The target is a YbaB/EbfC family DNA-binding protein from Pseudonocardiaceae. Its site spans a face of strands, a proline-rich loop and a largely acidic tail. The binder is a helical minibinder of 88 residues.

Target sequence: MLESDARKIVTEIQQKIGQDDTADQALSATVKTDRSQPSYSPPGAGRPTFIQYYIQISDGSRTALLDLDQAAALRDEIEPNADADSVFGAIRSQEVRIDDVE

Starting design: DEAEIYAFIYANFYKIYKFLRKIAILKENGLSKRSLERAKKEFKEMKKEFEREFKRRAKEVGAGKEVYETYRNIIAELEELYREILLN

The two are predicted to dock like this:
Amino acid sequence: MLESDARKIVTEIQQKIGQDDTADQALSATVKTDRSQPSYSPPGAGRPTFIQYYIQISDGSRTALLDLDQAAALRDEIEPNADADSVFGAIRSQEVRIDDVE
Amino acid sequence: DEAEIYAFIYANFYKIYKFLRKIAILKENGLSKRSLERAKKEFKEMKKEFEREFKRRAKEVGAGKEVYETYRNIIAELEELYREILLN
């Protein structure tokens, strides 16, 4: 099941970045689940629910949404106690979009 | 043949649909105006490329009326999502 894979990967990333309850500028990794149902579907296919699992990485000013393969690559590339700049550098090297939070 | 063009249509539908859903998730955290405008530009570019490739493939196989109707329905769905996610 892809959900269990997402939770395993996010836990490993959380352990490497030292995610804790520090209030300010905490680098975080969380699982995001998207459930939706398109209004249009192919004839004969029914209306399947679109279910996707992502890992969201945020430092309070920057955010990125990774699929499971991208998240696994991030986990493997970052060093223990990685800071936000090194984590987002690794994300950028995978050509994943990084957005500014307001 | 028409089976291939339908596969192309649905692959691009889900690609762009997934993009819009990702923006909706990211927007929950309050995206900057610059990031929102970039997302709008990216949607427009993906739609333009989808249309260009669809027209080329549809002409190549002599696609029938139902293929064009499916394409139009798919585009209408994506445009409705665009308005809901990026223009609201």

Every structure and outcome here comes from comparing computed models, and none is measured. Swaps are always in the binder, and each round builds on the running best, initially the starting design.

Does the I25H, G30R variant still hold onto the target as well as before?

Prediction: No, it holds on less well. On the binder's first helix, Ile25 lies against target Lys32, Asp34, Tyr54 and Leu65. The more polar histidine keeps only Asp34, adding a hydrogen bond. In the binder's loop, Arg30 preserves glycine's backbone bond to target Glu102. Lost packing may contribute, though neither swap is isolated.

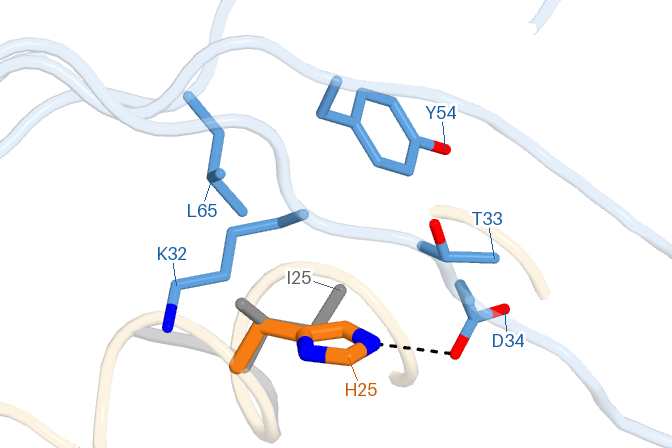
I25H beside target Lys32, Asp34, Tyr54 and Leu65, with the old side chain gray, the new one orange and target residues blue. Only one of the repeated predictions is pictured each time, with dashes for its possible hydrogen bonds; the discussion ignores those that don't recur across predictions.

Would the Y10W, S32R variant be preferred over the running best for engaging the target?

Prediction: No; neither is expected to bind better. Trp10, on the first helix, adds target Ser41 to tyrosine's contacts with Tyr40 and Pro42. In the binder's loop, Arg32 keeps the backbone bond to target Asp100 and reaches Glu102, while binder Thr70 leaves target Tyr40.

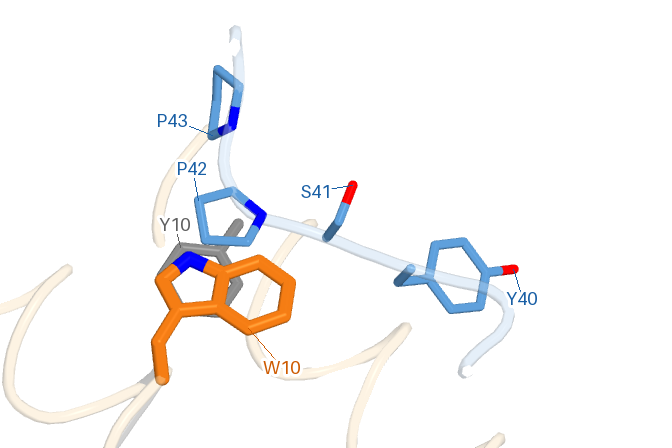
Y10W with target Tyr40, Ser41, Pro42 and Pro43.

Should the I25S, A39T variant be considered a downgrade?

Prediction: No, essentially a lateral move. Ser25 trades isoleucine's packing for a backbone hydrogen bond to target Lys32. On the second helix, Thr39 hydrogen-bonds to target Arg97, which alanine only grazed. Gains may offset losses, so binder Ile25 appears replaceable in this setting.

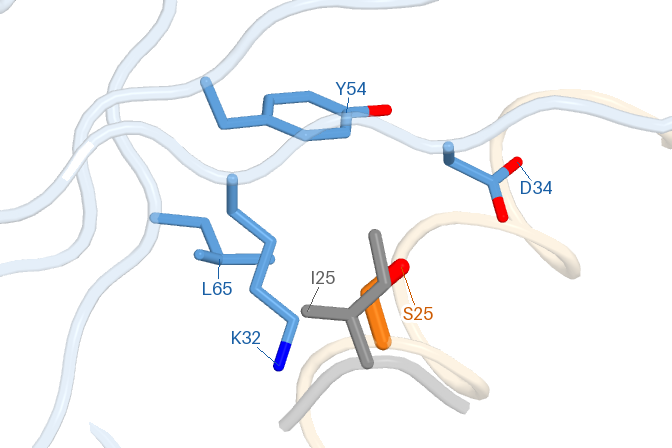
I25S with target Lys32, Asp34, Tyr54 and Leu65.

What do Y14L, E28A and L31F do to affinity for the target?

Prediction: They lower it. On the first helix, Leu14 finds target Phe50 where tyrosine had no steady partner, and Ala28 gives up a faint touch on target Lys32. In the loop, Phe31 meets target Asp99 as leucine did. Binder Lys18 leaves target Tyr54, but these modest changes do not clearly explain the decline.

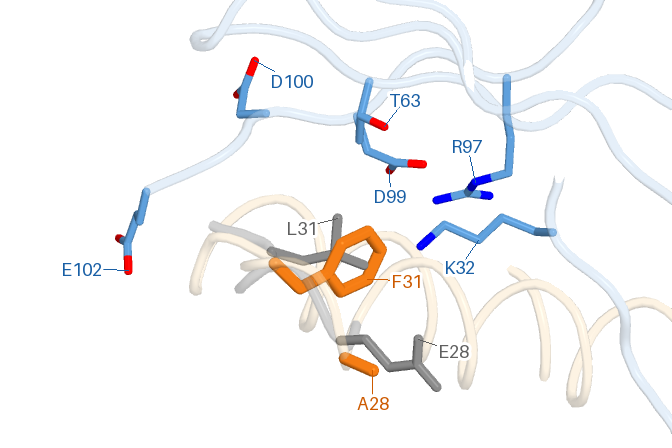
L31F and E28A with target Lys32, Thr63 and Asp99.

Does the I25Y, L26D, A39Y variant show enhanced affinity over the running best?

Prediction: No, greatly diminished. The binder can no longer be placed reliably, so its new contacts are unknown. Binder Ile25 and Leu26 previously covered target Leu65, and binder Ala39 skimmed target Arg97. A charge facing a nonpolar patch, together with bulky rings, may spoil the fit.

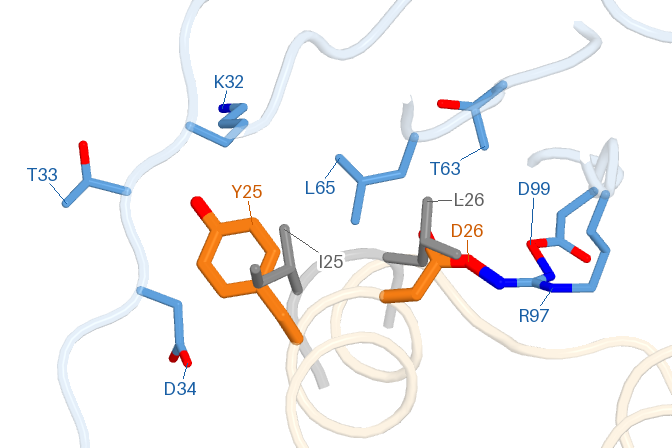
I25Y and L26D with target Lys32, Asp34, Thr63 and Leu65.

For binding to the target, is the L26R, S35R variant an upgrade or a downgrade?

Prediction: A large downgrade. Arg26 keeps leucine's contact with target Leu65 but loses Thr63. On the second helix, Arg35 forfeits serine's hydrogen bonds to target Asp99 and Asp100, and binder Gly30 loses its backbone bond to target Glu102. Both arginines approach target Arg97, so their combined positive charge may unsettle the tail.

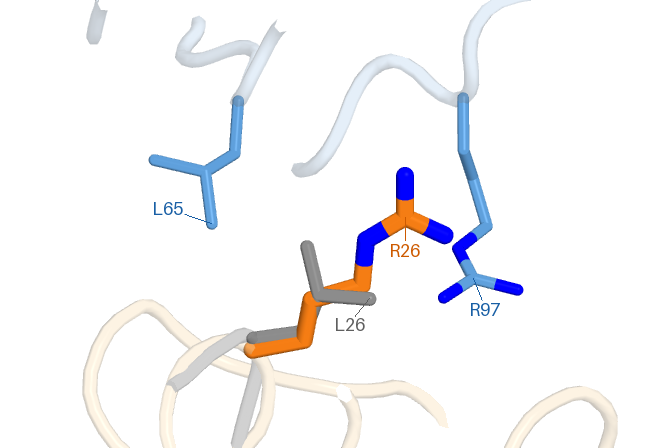
L26R with target Leu65 and Arg97, the old binder laid onto the new pose.

With A24K and N29S, does the binder hold on as well as before?

Prediction: Yes, and even better. Both sit on the first helix. Position 24 has no steady target contact before or after, and Ser29 hydrogen-bonds to target Gln56 just as asparagine did. The contacts do not explain the gain. Both swaps carry forward into the new running best.

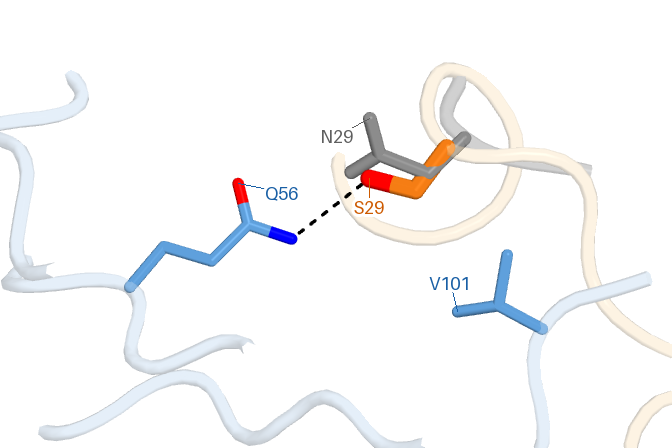
N29S with target Gln56 and Val101.

Would the K22R, L31K, R38E variant be preferred for engaging the target?

Prediction: No, the running best is expected to bind far better. On the first helix, Arg22 stays against target Tyr54 and adds hydrogen bonds to Gln70 and the Leu65 backbone. Lys31 gains a salt bridge to target Asp99. On the second helix, Glu38 pairs with target Arg97 but surrenders arginine's bonds to Ile98 and Asp99. Binder Ser32 also loses its backbone bond to target Asp100, suggesting that the new charge pairs cannot replace the old arrangement along the tail.

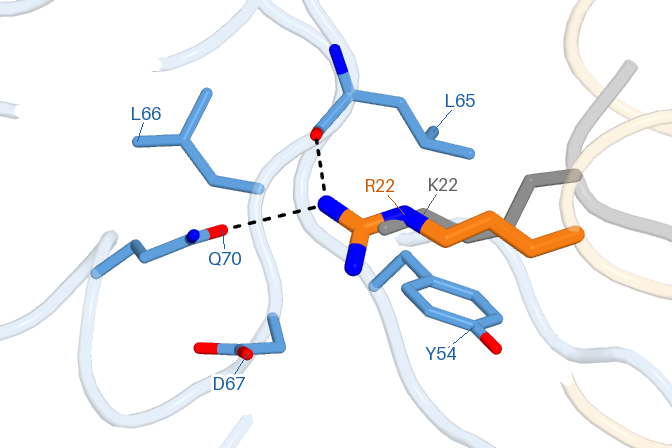
K22R with target Tyr54, Leu65 and Gln70.

Should we count the E42M, E77Y variant as a downgrade?

Prediction: No, it comes out about level. Met42, on the second helix, drops a salt bridge to target Arg97. Tyr77, on the third, still hydrogen-bonds to target Ser39, and exchanges a bond to the Tyr40 backbone for packing against Pro38 and Tyr40. The changes may balance out.

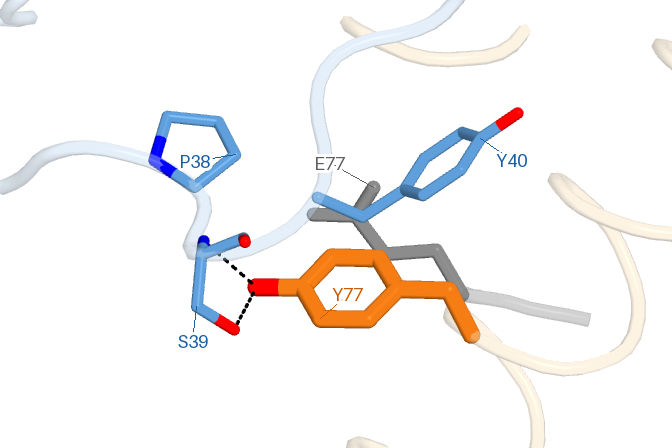
E77Y with target Pro38, Ser39 and Tyr40.

What happens to affinity with Y17I, K22I and S32Q?

Prediction: It falls sharply. Tyr17, on the binder's first helix, hydrogen-bonds to target Ser36 and rests against Pro38 and Phe50; isoleucine makes no lasting contact. Ile22 retains target Tyr54 and Leu65, and Gln32 adds a bond to the target's Val101 backbone. Losing tyrosine's ring and hydroxyl is a plausible cause, although binder Ser35 also loses its bond to target Asp99.

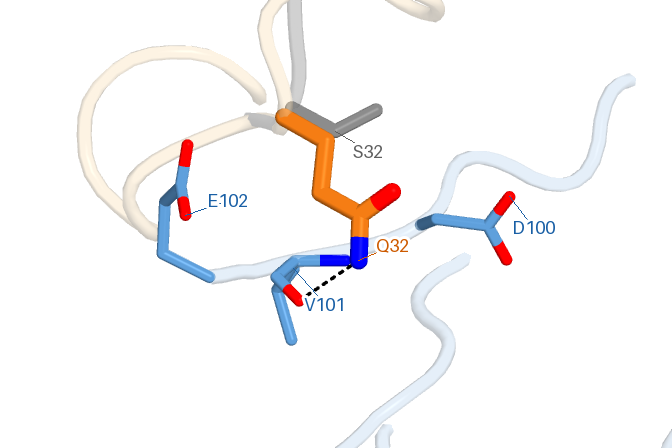
S32Q with target Asp100, Val101 and Glu102.

Is affinity enhanced in the Y10N, L31M, E77D variant?

Prediction: No, comparable. Asn10 loses tyrosine's contact with target Pro43, but stays against Tyr40 and Pro42 and hydrogen-bonds to Tyr40. Met31 still meets target Asp99. The shorter Asp77 bonds to target Ser39 through that residue's side chain, where glutamate reached the loop's backbone. These positions seem fairly tolerant.

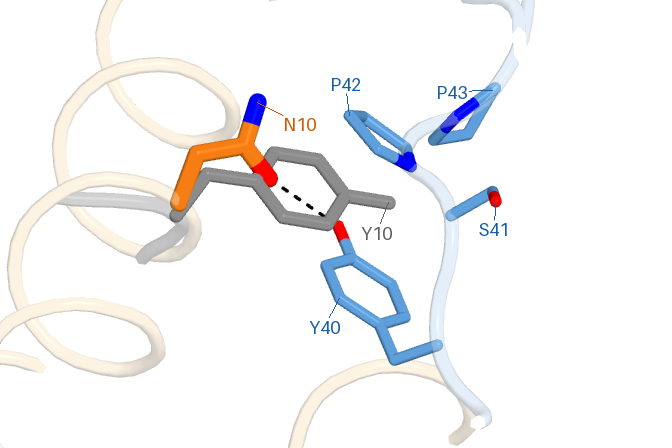
Y10N with target Tyr40, Pro42 and Pro43.

Is the F13Y, K22R, L26R variant an upgrade or a downgrade for binding?

Prediction: An upgrade, and the new running best. On the first helix, Tyr13 keeps phenylalanine's contact with target Pro38, adds Tyr40, and can use its hydroxyl to bond to the Ser39 and Tyr40 backbone. Neighboring binder Tyr14 now engages that loop too. Arg22 bonds to the backbone of target Leu65, where lysine only made contact, and Arg26 gains a salt bridge to target Asp99. Both arginines appeared earlier in much poorer variants, so the accompanying swaps evidently matter.

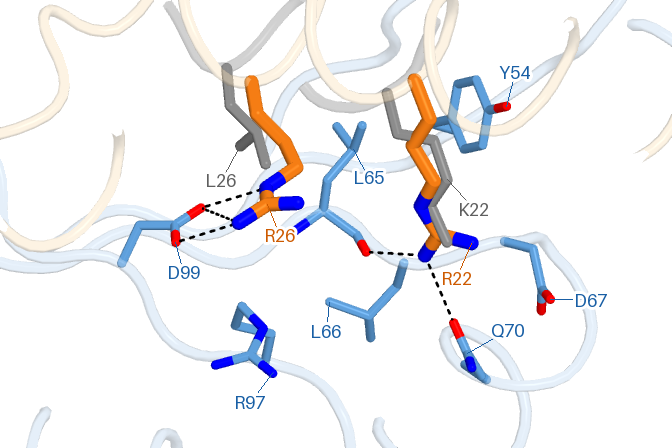
L26R and K22R with target Tyr54, Leu65, Arg97 and Asp99.

Does the Y17A, L31I, E77L variant keep as good a hold on the target?

Prediction: No, it holds on far less well. Ala17 loses all of tyrosine's contacts with target Ser36, Gln37, Pro38 and Phe50. Ile31 still touches target Asp99, while Leu77 lies against target Ser39 and Tyr40 without glutamate's hydrogen bonds. Binder Tyr13 also lets go of target Tyr40. Suspicion again falls on position 17, though it is not changed alone.

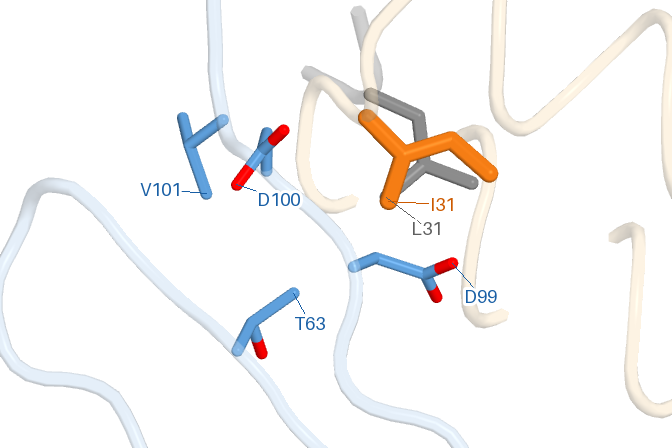
L31I with target Thr63, Asp99, Asp100 and Val101.

Would the Y10F, K18R variant be favored over the running best?

Prediction: No; their modelled binding is alike. Phe10 loses tyrosine's hydrogen bond to the target's Ser41 backbone but keeps the ring against Tyr40, Ser41 and Pro42. Further along the first helix, Arg18 leans on target Phe50 as lysine did. The hydroxyl at position 10 looks dispensable.

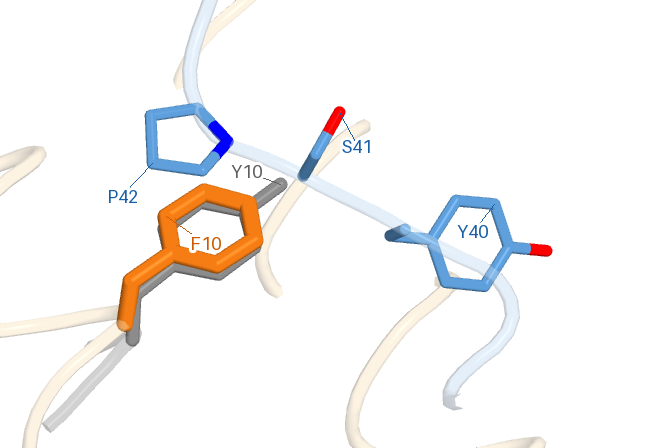
Y10F with target Tyr40, Ser41 and Pro42.

Should the Y10F, I23E, A39G variant be regarded as a downgrade?

Prediction: No, an upgrade, and all these swaps join the running best. Phe10 again keeps the ring contacts without the hydrogen bond. On the first helix, Glu23 forms a salt bridge with target Arg97 where isoleucine had no steady partner, while binder Glu42 loses its own. Gly39 now brushes that arginine, and binder Arg26 and Ser35 also engage it. A better fit around target Arg97 may explain the gain.

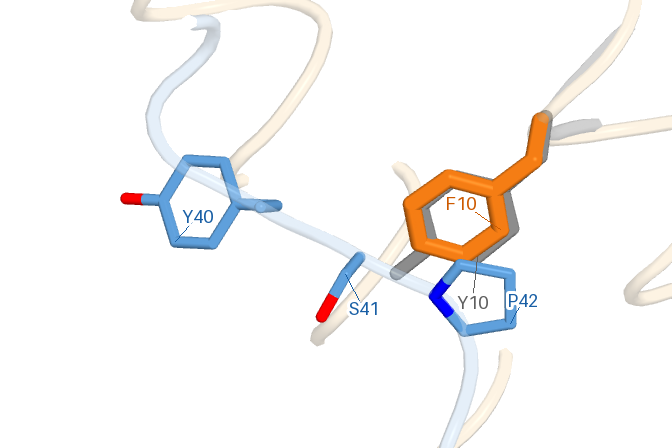
Y10F beside target Tyr40, Ser41 and Pro42.

What do Y17N, R38L and G39S do to affinity?

Prediction: They lower it. Asn17 scarcely reaches target Ser36 and Pro38, which tyrosine covered. Leu38 cannot make arginine's hydrogen bond to target Ile98 or its salt bridge to Asp99. Ser39 gains a hydrogen bond to target Arg97, apparently too little to make up for losses at both loop and tail.

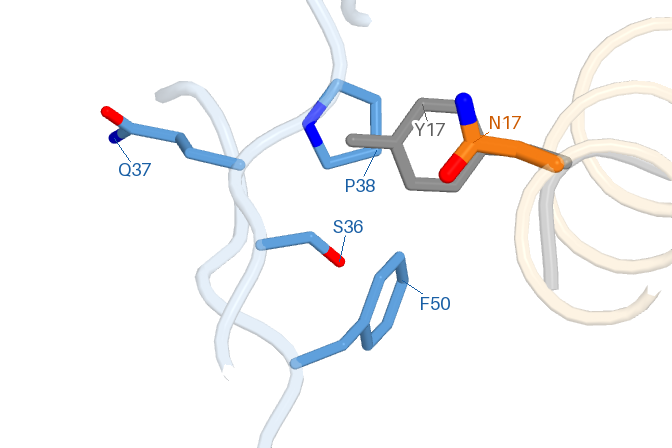
Y17N with target Ser36, Gln37, Pro38 and Phe50.

Does the Y13F, Y14F, Y17H variant show enhanced affinity?

Prediction: No, diminished. Phe13 and Phe14 keep their rings against the target's proline-rich loop but lose the hydrogen bonds to its backbone. His17 retains only target Pro38, giving up Ser36, Gln37 and Phe50. Taken together, the swaps suggest that this surface rewards tyrosine's hydroxyl and reach as well as its ring.

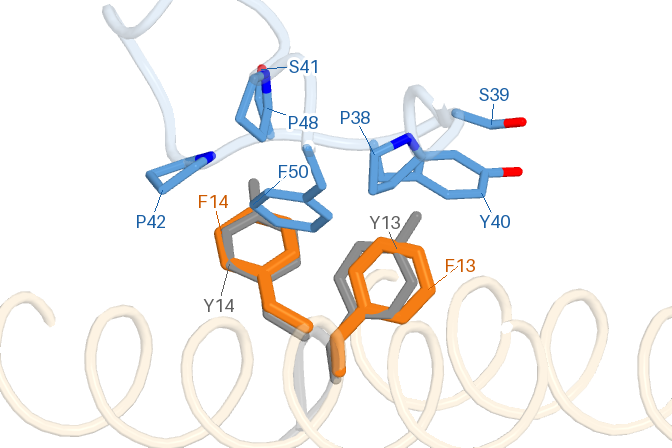
Y14F and Y13F with target Pro38, Tyr40, Pro42, Pro48 and Phe50.

For binding, is the Y13F, E23I, N73H variant an upgrade or a downgrade?

Prediction: A large downgrade. Phe13 loses the bonds to the backbone of target Ser39 and Tyr40. Ile23 loses the salt bridge to target Arg97, although binder Glu42 regains one. On the third helix, His73 meets target Tyr40 as asparagine did. Binder Gly30 and Ser35 also lose backbone bonds to the target's tail, so the cost may come from loosening both ends of the site.

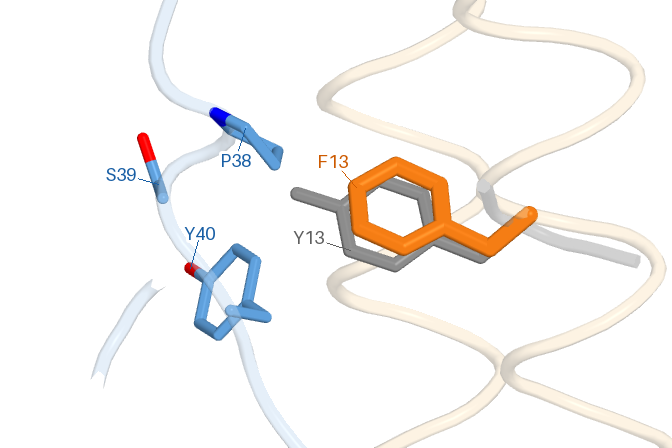
Y13F with target Pro38, Ser39 and Tyr40.

The best design overall carries Y10F, F13Y, K22R, I23E, A24K, L26R, N29S and A39G. It is predicted to bind far better than the starting design, with a confidently modelled interface.

Final design: DEAEIYAFIFANYYKIYKFLRREKIRKESGLSKRSLERGKKEFKEMKKEFEREFKRRAKEVGAGKEVYETYRNIIAELEELYREILLN

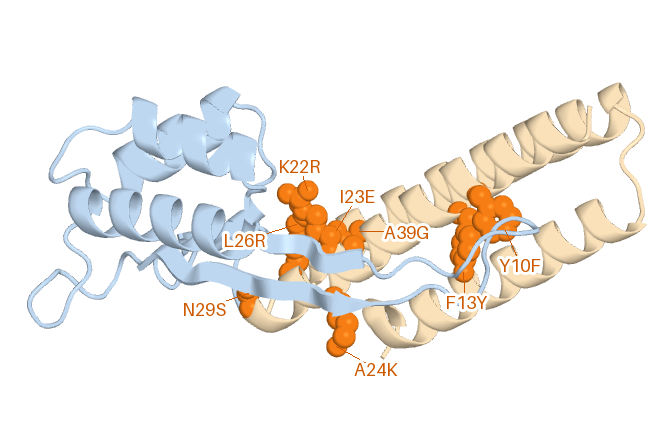
The whole final complex, with the target pale blue, the binder pale orange and side chains that differ from the start as orange spheres.

So what does this target want? The predictions favor a first helix with tyrosines at binder positions 13, 14 and 17, laying rings against target Pro38 and its surroundings while hydrogen-bonding to Ser36 and the loop backbone. Every variant replacing binder Tyr17 fares worse, though always with other swaps. Position 10 is more forgiving and needs no hydroxyl. Over the target's strands, the favored binder pairs Arg21 with target Asp34, rests Arg22 on target Tyr54, sets Ile25 and Arg26 against target Leu65, and bonds Ser29 to target Gln56.

Along the tail, the predictions favor backbone pairing through binder positions 30 and 32, a small polar residue at 35, arginines at 26 and 38 for target Asp99, and glutamate at 23 for target Arg97. They argue against stripping the central tyrosines, replacing binder Arg38, combining an acid at 26 with bulky rings at 25 and 39, or adding charges at the expense of the backbone bonds to the tail.